# Reading a nanobody's interface with a DUF1834 family protein

The starting design is a 113-residue nanobody that sits against a helix and the following loop of its target, a DUF1834 family protein from Pseudomonadota. All structures and binding effects here come from computation, not experiment.

Target sequence: MLAETIARLVDQLGELRGVQGAADLAAVQKTPPAQVPWVFVVPLEDAAEGDGRMRGSTQTLRERVGIVLVQRSAKGDRGEGLASDGRTLRDAVRGALLGWSPDTGCDAYRYIGGRTLSFAGTAWWYLLTFETARRLDKAAVN

Starting nanobody: DVQLVESGGGLVQPGGSLRLSCAASESIAGVNSLAWYRQGPGEQRELVAVIWSGGNTYYADSVKGRFTISRDNAKNMVYLLMSNLRPEDTAVYYCNRRRSGPWGQGTQVTVSS

Modelled complex:
């Protein structure tokens, strides 16, 4: 899931100066990237649904993945960085992942939302949250 | 368009090493990223390693710790040093500056006893 997501972003966003995984959001913000624009791919929370204690042993596992896009601070007409096709970098990330499945057993990503994490110095740190789902049963976890 | 020509493949034993080379037709000094991909029999092409102009790298989990990507801007070359090779590394290996560029013929790596 995470490795496939990293590879997808490398393949789809040629403007990025780097893409890497991180353990969590706290680790990301302690390690500024060497160059921008840069992406960190981080696992976020998961949640299980369909806990039918009487009827079903199969649940749906919803997994959230954070895409932390770091780019130069927007000022005046030099706003958000653009992909080679003229989209904003945030829209380029959404276009790469929305409707794309990160693994054979996973649903295609859906976009949950985004927010600014930090806007300090010359760097803008923005989190885009995506969610996939898969079946959770004994075969899936064994 | 920049042309990239792969070479250095061959037949090796498990545990062996190879160095793949990728020669560019134009300067790579200003090229943001260069990558190695591979395609095994009946499989989709997969990303193996990336090197960005800043010197940072990415490796697929299946090759991390065994493969090393490097670039020599003076010679217009990209390399993939492969060590501790396994049968599952058997594939045609391709070099590309980005997904949007044309694919070369690749170089075959076969890991077999």

Numbering runs sequentially along each chain, without an antibody scheme. The binder's Tyr37, Leu47, Val50, Tyr58 and Arg99 meet the target helix at Ile6, Ala7, Val10 and Asp11. Its Asn32, Trp52, Asn56 and Arg98 reach the target loop running from Gly14 to Gly18. Mutations are always in the binder, and each mutant is compared with the template, the best design so far.

## CDR2 and its neighbours

In CDR2, Trp52 lies against the target's Val10, Arg17, Gly18 and Val19 and hydrogen-bonds to the Leu16 backbone, while Gly54 grazes target Gln35. Does W52Y+G54V give better predicted affinity than the template has?

No, far poorer, and the mutant cannot be placed reliably on the target. Tyrosine lacks the indole NH, and valine restricts a backbone that glycine leaves flexible; either could matter.

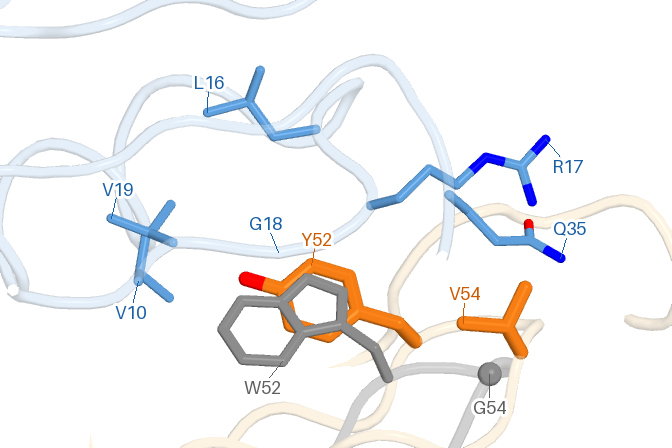
W52Y+G54V near target Val10, Leu16 to Val19 and Gln35, with old side chains gray, new ones orange and target residues blue. The close-ups each come from a single predicted structure, whose polar contacts are dashed; only those that persist from model to model count as bonds in the text.

Binder Val50 rests on target Val10, Gly54 skims Gln35, and Arg99 in CDR3 lies against Asp11. Judge V50I+G54P+R99V: does predicted binding drop?

Yes, it drops steeply, leaving no trustworthy pose. Proline may distort CDR2, but the added bulk at 50 and the lost charge at 99 are also suspects.

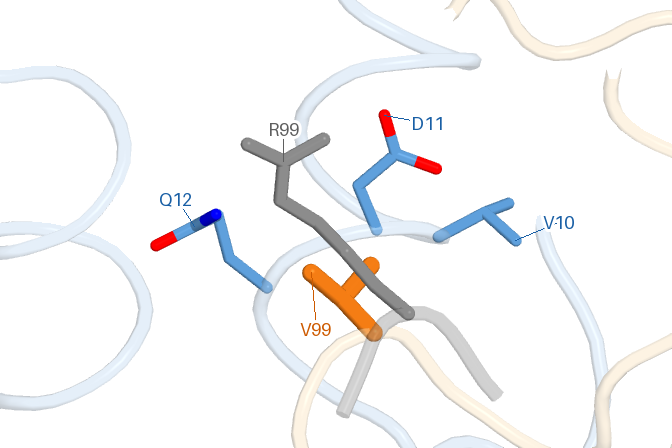
R99V beside target Val10, Asp11 and Gln12.

Asn32 in CDR1 hydrogen-bonds to the backbone of target Gly14 and Leu16. Binder Asn56 bonds to the Arg17 backbone and touches Trp38, and Tyr58 covers Ile6. Should N32W+N56E+Y58W be considered a predicted gain of binding?

No, it loses heavily, and its placement is uncertain. Removing both amides plausibly undoes the hold on the target loop's backbone.

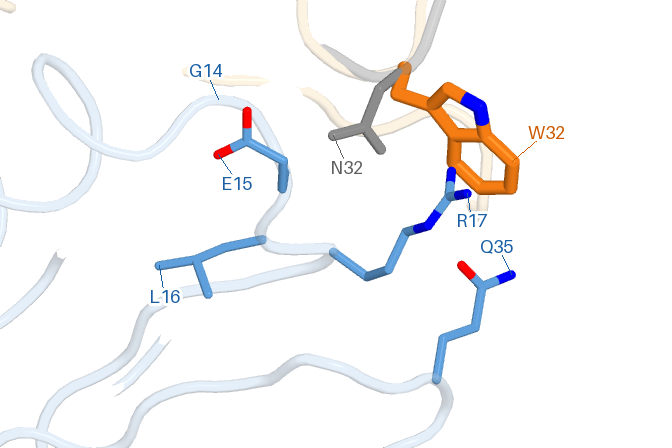
N32W overlaid on the template's pose, near target Gly14 to Arg17 and Gln35.

Binder Val50 contacts target Val10, and Ser53 in CDR2 just reaches Arg17. Does V50W+S53N improve predicted affinity?

No, it is far poorer, with no dependable binding geometry. Tryptophan may be too large for the space against the helix, though its effect is not separated from that of Asn53.

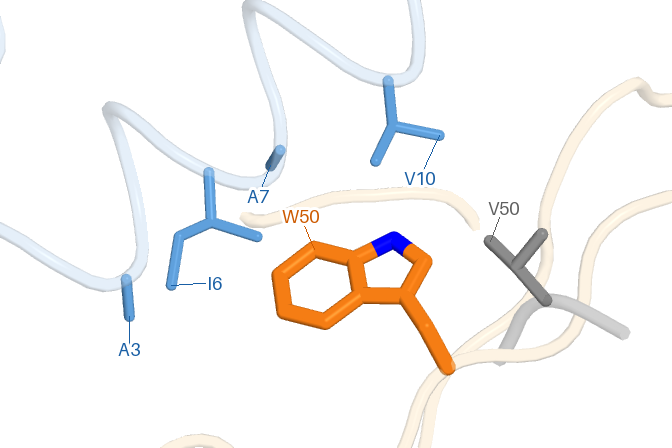
V50W facing target Ala3, Ile6, Ala7 and Val10.

Val31 in CDR1 has no lasting target contact, Trp52 spans target Val10 and the loop, and Arg99 meets Asp11. Judge V31I+W52F+R99K: is binding expected to drop?

Yes, it drops. Phe52 lies on target Leu16, Arg17 and Gly18 but gives up Val10, Val19 and the backbone hydrogen bond. Ile31 stays clear of the target, Lys99 keeps the Asp11 contact, and binder Asn56 gains a bond to Gln35. The reduced coverage might contribute, but no single mutation can be blamed.

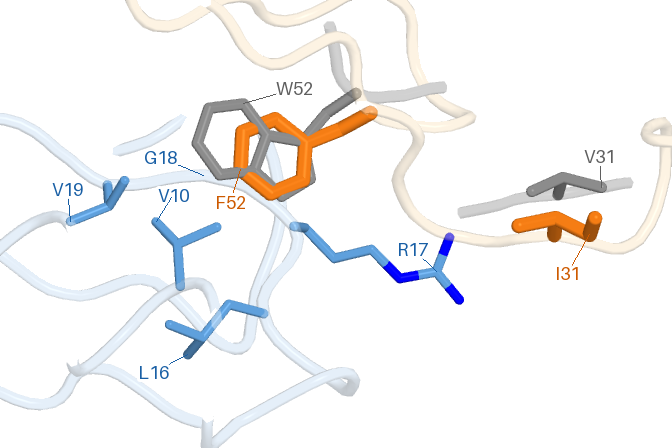
W52F and V31I, with target Val10 and Leu16 to Val19.

## CDR1, CDR3 and the flanks of the site

Binder Asn32 bonds to the target loop's backbone, and Tyr58 sits on Ile6. Should N32D+Y58A count as a predicted gain of binding?

No, it is a large loss, and no convincing complex emerges. Aspartate matches asparagine's shape but cannot donate a side-chain hydrogen bond, and alanine probably leaves Ile6 uncovered.

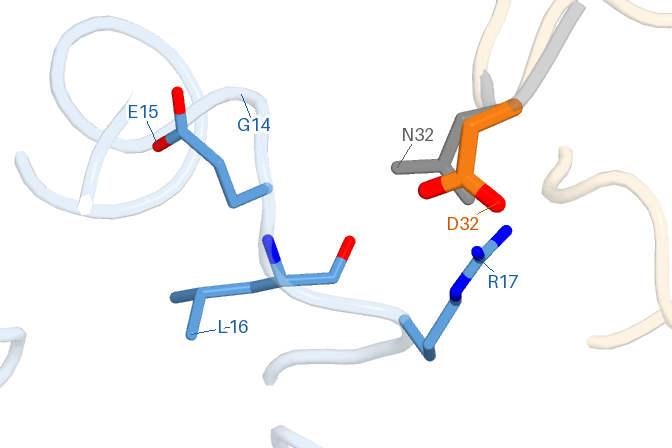
N32D overlaid on the template's pose, beside target Gly14 to Arg17.

Binder Asn56 links the target's Arg17 backbone and Trp38, while Arg99 touches Asp11. Does N56G+R99H bring better predicted affinity?

No, much poorer, and the binding mode is unresolved. Glycine has no side chain to make either contact, which may be the cost, although the histidine is not tested separately.

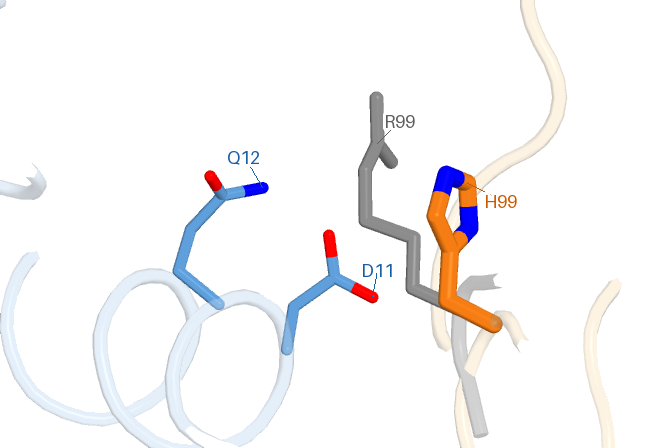
R99H next to target Asp11 and Gln12.

Binder Asn32 and Trp52 both hydrogen-bond to the backbone of target Leu16. Judge N32F+W52L: does computed binding drop?

Yes, sharply, and the model finds no clear seat for it. Neither new side chain can hydrogen-bond, so the loop's backbone may be left without partners.

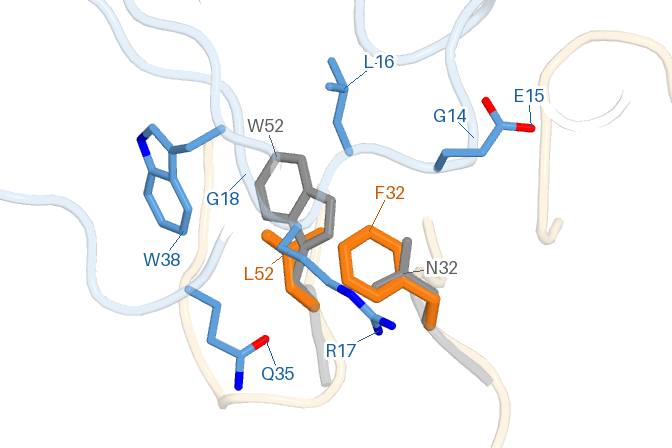
N32F+W52L overlaid on the template's pose, near target Gly14 to Gly18, Gln35 and Trp38.

In CDR3, Arg98 lies on target Gly14, while Ser100, like Val31 in CDR1, makes no persistent contact. Should V31I+R98A+S100R be considered a predicted gain of binding?

Yes, it gains, and becomes the template. Ala98 lightly touches target Val10 and Asp11, Arg100 brushes Asp11 and Gln12, and Ile31 remains out of contact. Moving the positive charge along CDR3 may suit the acidic Asp11, but such light contacts do not fully explain the gain.

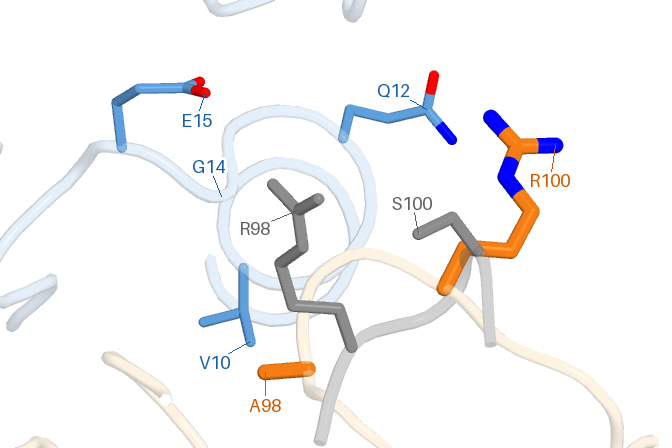
R98A and S100R near target Val10, Gln12, Gly14 and Glu15.

## Position 52 and the residues around it

In this template, binder Asn32 bonds to target Arg17 as well as the loop backbone. Trp52 still covers Val10 and the loop, and Tyr58 covers Ile6. Does N32K+W52S+Y58H raise predicted affinity?

No, it falls a long way, and the pose cannot be trusted. Serine removes a broad contact surface, and lysine may be repelled by Arg17.

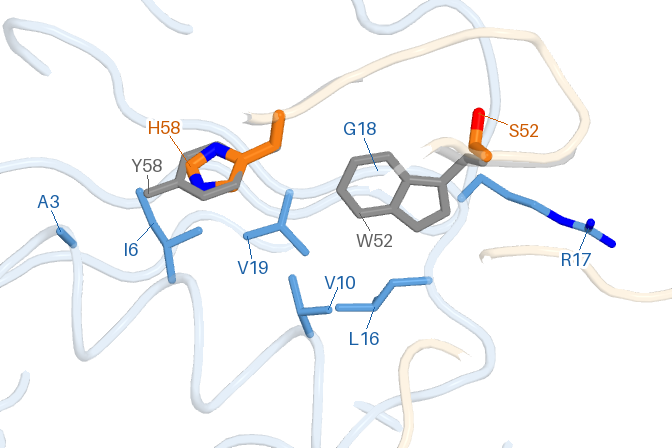
W52S and Y58H overlaid on the template's pose, near target Ile6, Val10 and Leu16 to Val19.

Binder Trp52 retains its bond to the target's Leu16 backbone, and Arg99 now rests on Gly14. Judge W52F+R99S: does predicted binding drop?

No, it climbs, and this mutant becomes the template. Phe52 lies along target Leu16 to Val19, and Ser99 makes a backbone-to-backbone hydrogen bond with Asp11. Binder Asn56 adds a bond to Gln35, and Tyr58 reaches Val19. Since W52F also appeared in a losing mutant, its value may depend on CDR3, where a small residue at 99 could let the backbone approach the helix.

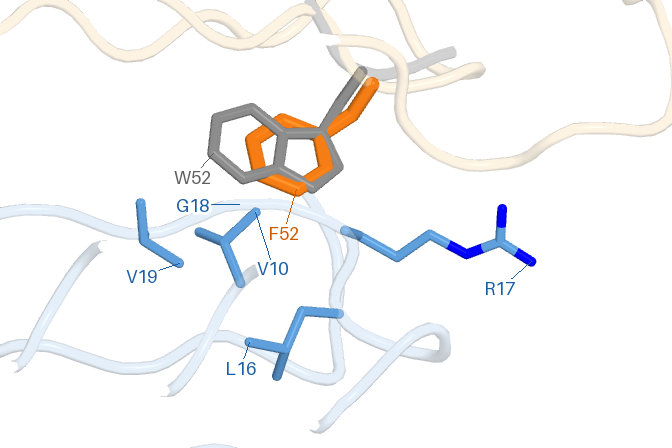
W52F against target Val10 and Leu16 to Val19.

Binder Phe52 covers the target loop, and Tyr58 spans Ile6 and Val19. Should F52Y+Y58D be considered a predicted gain of binding?

No, it loses badly, with no credible docked arrangement. Aspartate is a poor partner for two hydrophobic side chains, though the new hydroxyl at 52 may also contribute.

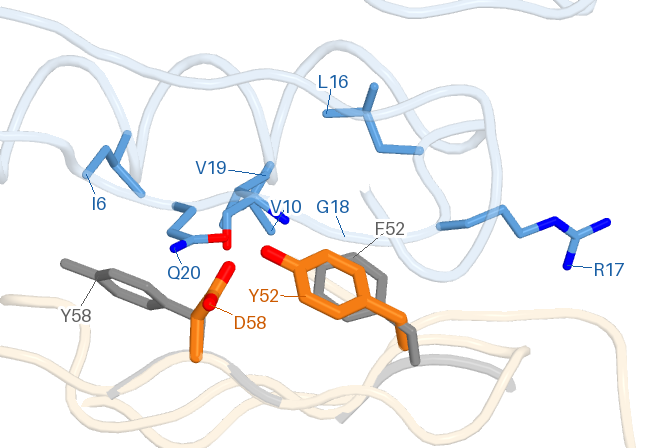
F52Y+Y58D overlaid on the template's pose, near target Ile6, Val10 and Leu16 to Gln20.

Binder Asn32 bonds to target Gly14, Leu16 and Arg17, and Phe52 lies along the same loop. Does N32Q+F52Y yield better predicted affinity?

No, far poorer, and its position is left in doubt. Both changes are conservative, but glutamine's extra carbon may push the amide past its backbone partners.

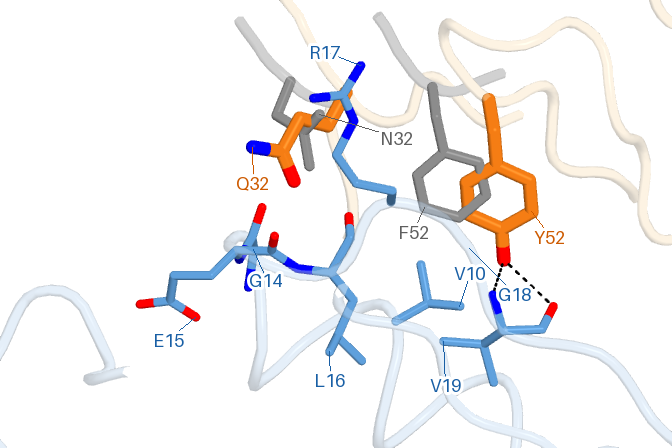
F52Y and N32Q beside target Val10 and Gly14 to Val19.

Binder Tyr58 rests on target Ile6 and Val19, while Ala98 skims Val10, Asp11 and Gly14. Judge Y58S+A98S: is binding predicted to drop?

Yes, by a wide margin, and no reliable complex is modelled. Serine is probably too small and polar to replace the ring at 58, though Ser98 could share the blame.

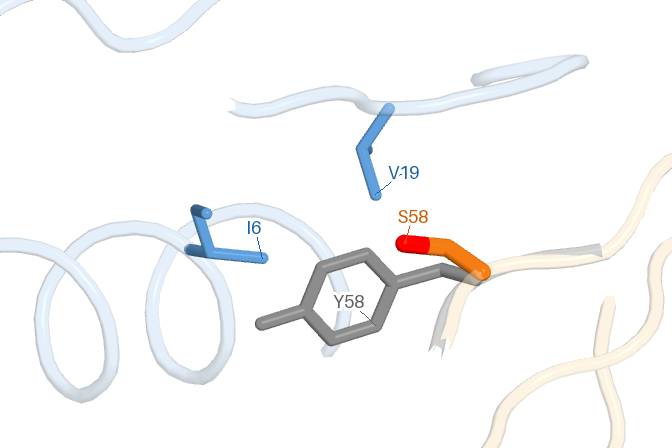
Y58S overlaid on the template's pose, with target Ile6 and Val19.

## Around the target's Arg17

Binder Ser53 now hydrogen-bonds to target Arg17, beside Phe52 on the loop. Should F52E+S53Q count as a predicted gain of binding?

No, the loss is large and the pose indeterminate. Glutamate might seem a match for arginine, but it likely cannot replace a flat ring lying along the loop.

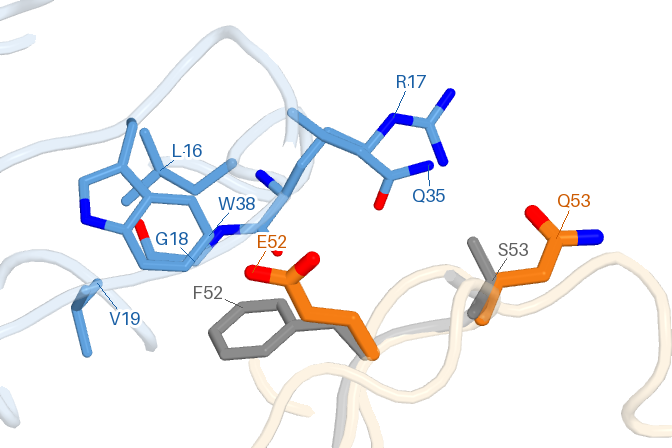
F52E+S53Q overlaid on the template's pose, near target Leu16 to Val19, Gln35 and Trp38.

Binder Ser53 bonds to target Arg17, Ala98 grazes the helix, and the Ser99 backbone bonds to Asp11. Does S53R+A98I+S99G give better predicted affinity?

No, much poorer, without a well-defined placement. Arginine would face a like charge, isoleucine may crowd the helix, and glycine may loosen CDR3; these effects cannot be separated.

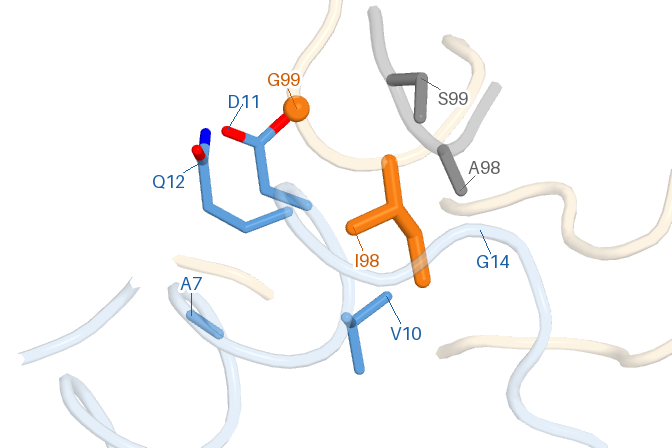
A98I and S99G overlaid on the template's pose, near target Ala7, Val10 to Gln12 and Gly14.

Binder Ser53 holds target Arg17, and Gly54 only brushes Gln35. Judge S53T+G54E: does modelled binding drop?

Yes, it drops. Glu54 lies against Arg17 and Gln35 and forms a salt bridge with Arg17, but Thr53 keeps no stable contact. The salt bridge may not repay the loss of serine's hydrogen bond and glycine's flexibility.

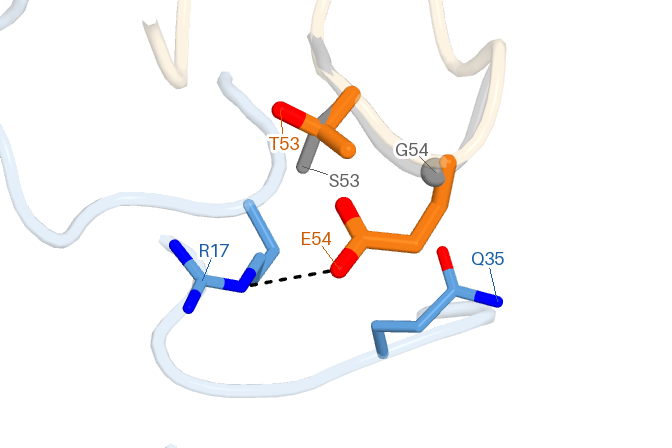
G54E and S53T with target Arg17 and Gln35.

Binder Phe52 runs along target Leu16 to Val19, and Ser53 bonds to Arg17. Should F52Y+S53I be considered a predicted gain of binding?

No, it loses binding. Tyr52 keeps Leu16 to Gly18 but misses Val19, and Ile53 leans on Arg17 without a hydrogen bond. CDR1 gains backbone bonds to target Gly14 and Glu15, while binder Leu47 leaves Ala7 and Tyr58 leaves Val19. This suggests a shift toward the loop at the expense of hydrophobic contact.

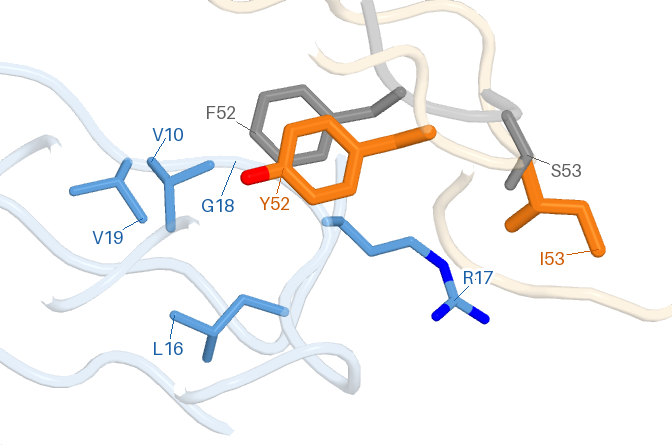
F52Y+S53I near target Val10 and Leu16 to Val19.

## What the target asks of a binder

The best design carries V31I+W52F+R98A+R99S+S100R. Its predicted binding is far better than the starting design's, and its interface is modelled with confidence.

Final nanobody: DVQLVESGGGLVQPGGSLRLSCAASESIAGINSLAWYRQGPGEQRELVAVIFSGGNTYYADSVKGRFTISRDNAKNMVYLLMSNLRPEDTAVYYCNRASRGPWGQGTQVTVSS

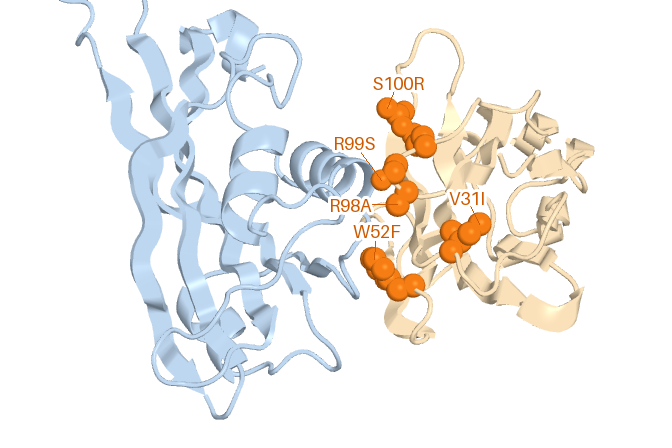
The whole final complex, with the target pale blue, the binder pale orange and side chains that differ from the start as orange spheres.

Along the target loop, the predictions favor short polar side chains around an aromatic ring. Binder Asn32 bonds to the Gly14 and Leu16 backbone and to Arg17, Ser53 bonds to Arg17, and Asn56 links the Arg17 backbone, Gln35 and Trp38. Between them, Phe52 covers Leu16 to Val19.

On the helix side, they favor hydrophobic cover: binder Leu47 on Ala7, Val50 on Val10, and Tyr58 across Ile6 and the strand residue Val19. In CDR3, they favor small residues at 98 and 99 followed by Arg100, so that target Asp11 receives both a backbone hydrogen bond and a salt bridge.

They disfavor replacing Asn32, Ser53, Gly54, Asn56 or Tyr58, enlarging Val50, and putting tyrosine or a nonaromatic residue at 52. Every mutant combined several mutations, so these preferences are inferred from combinations rather than established for any single position.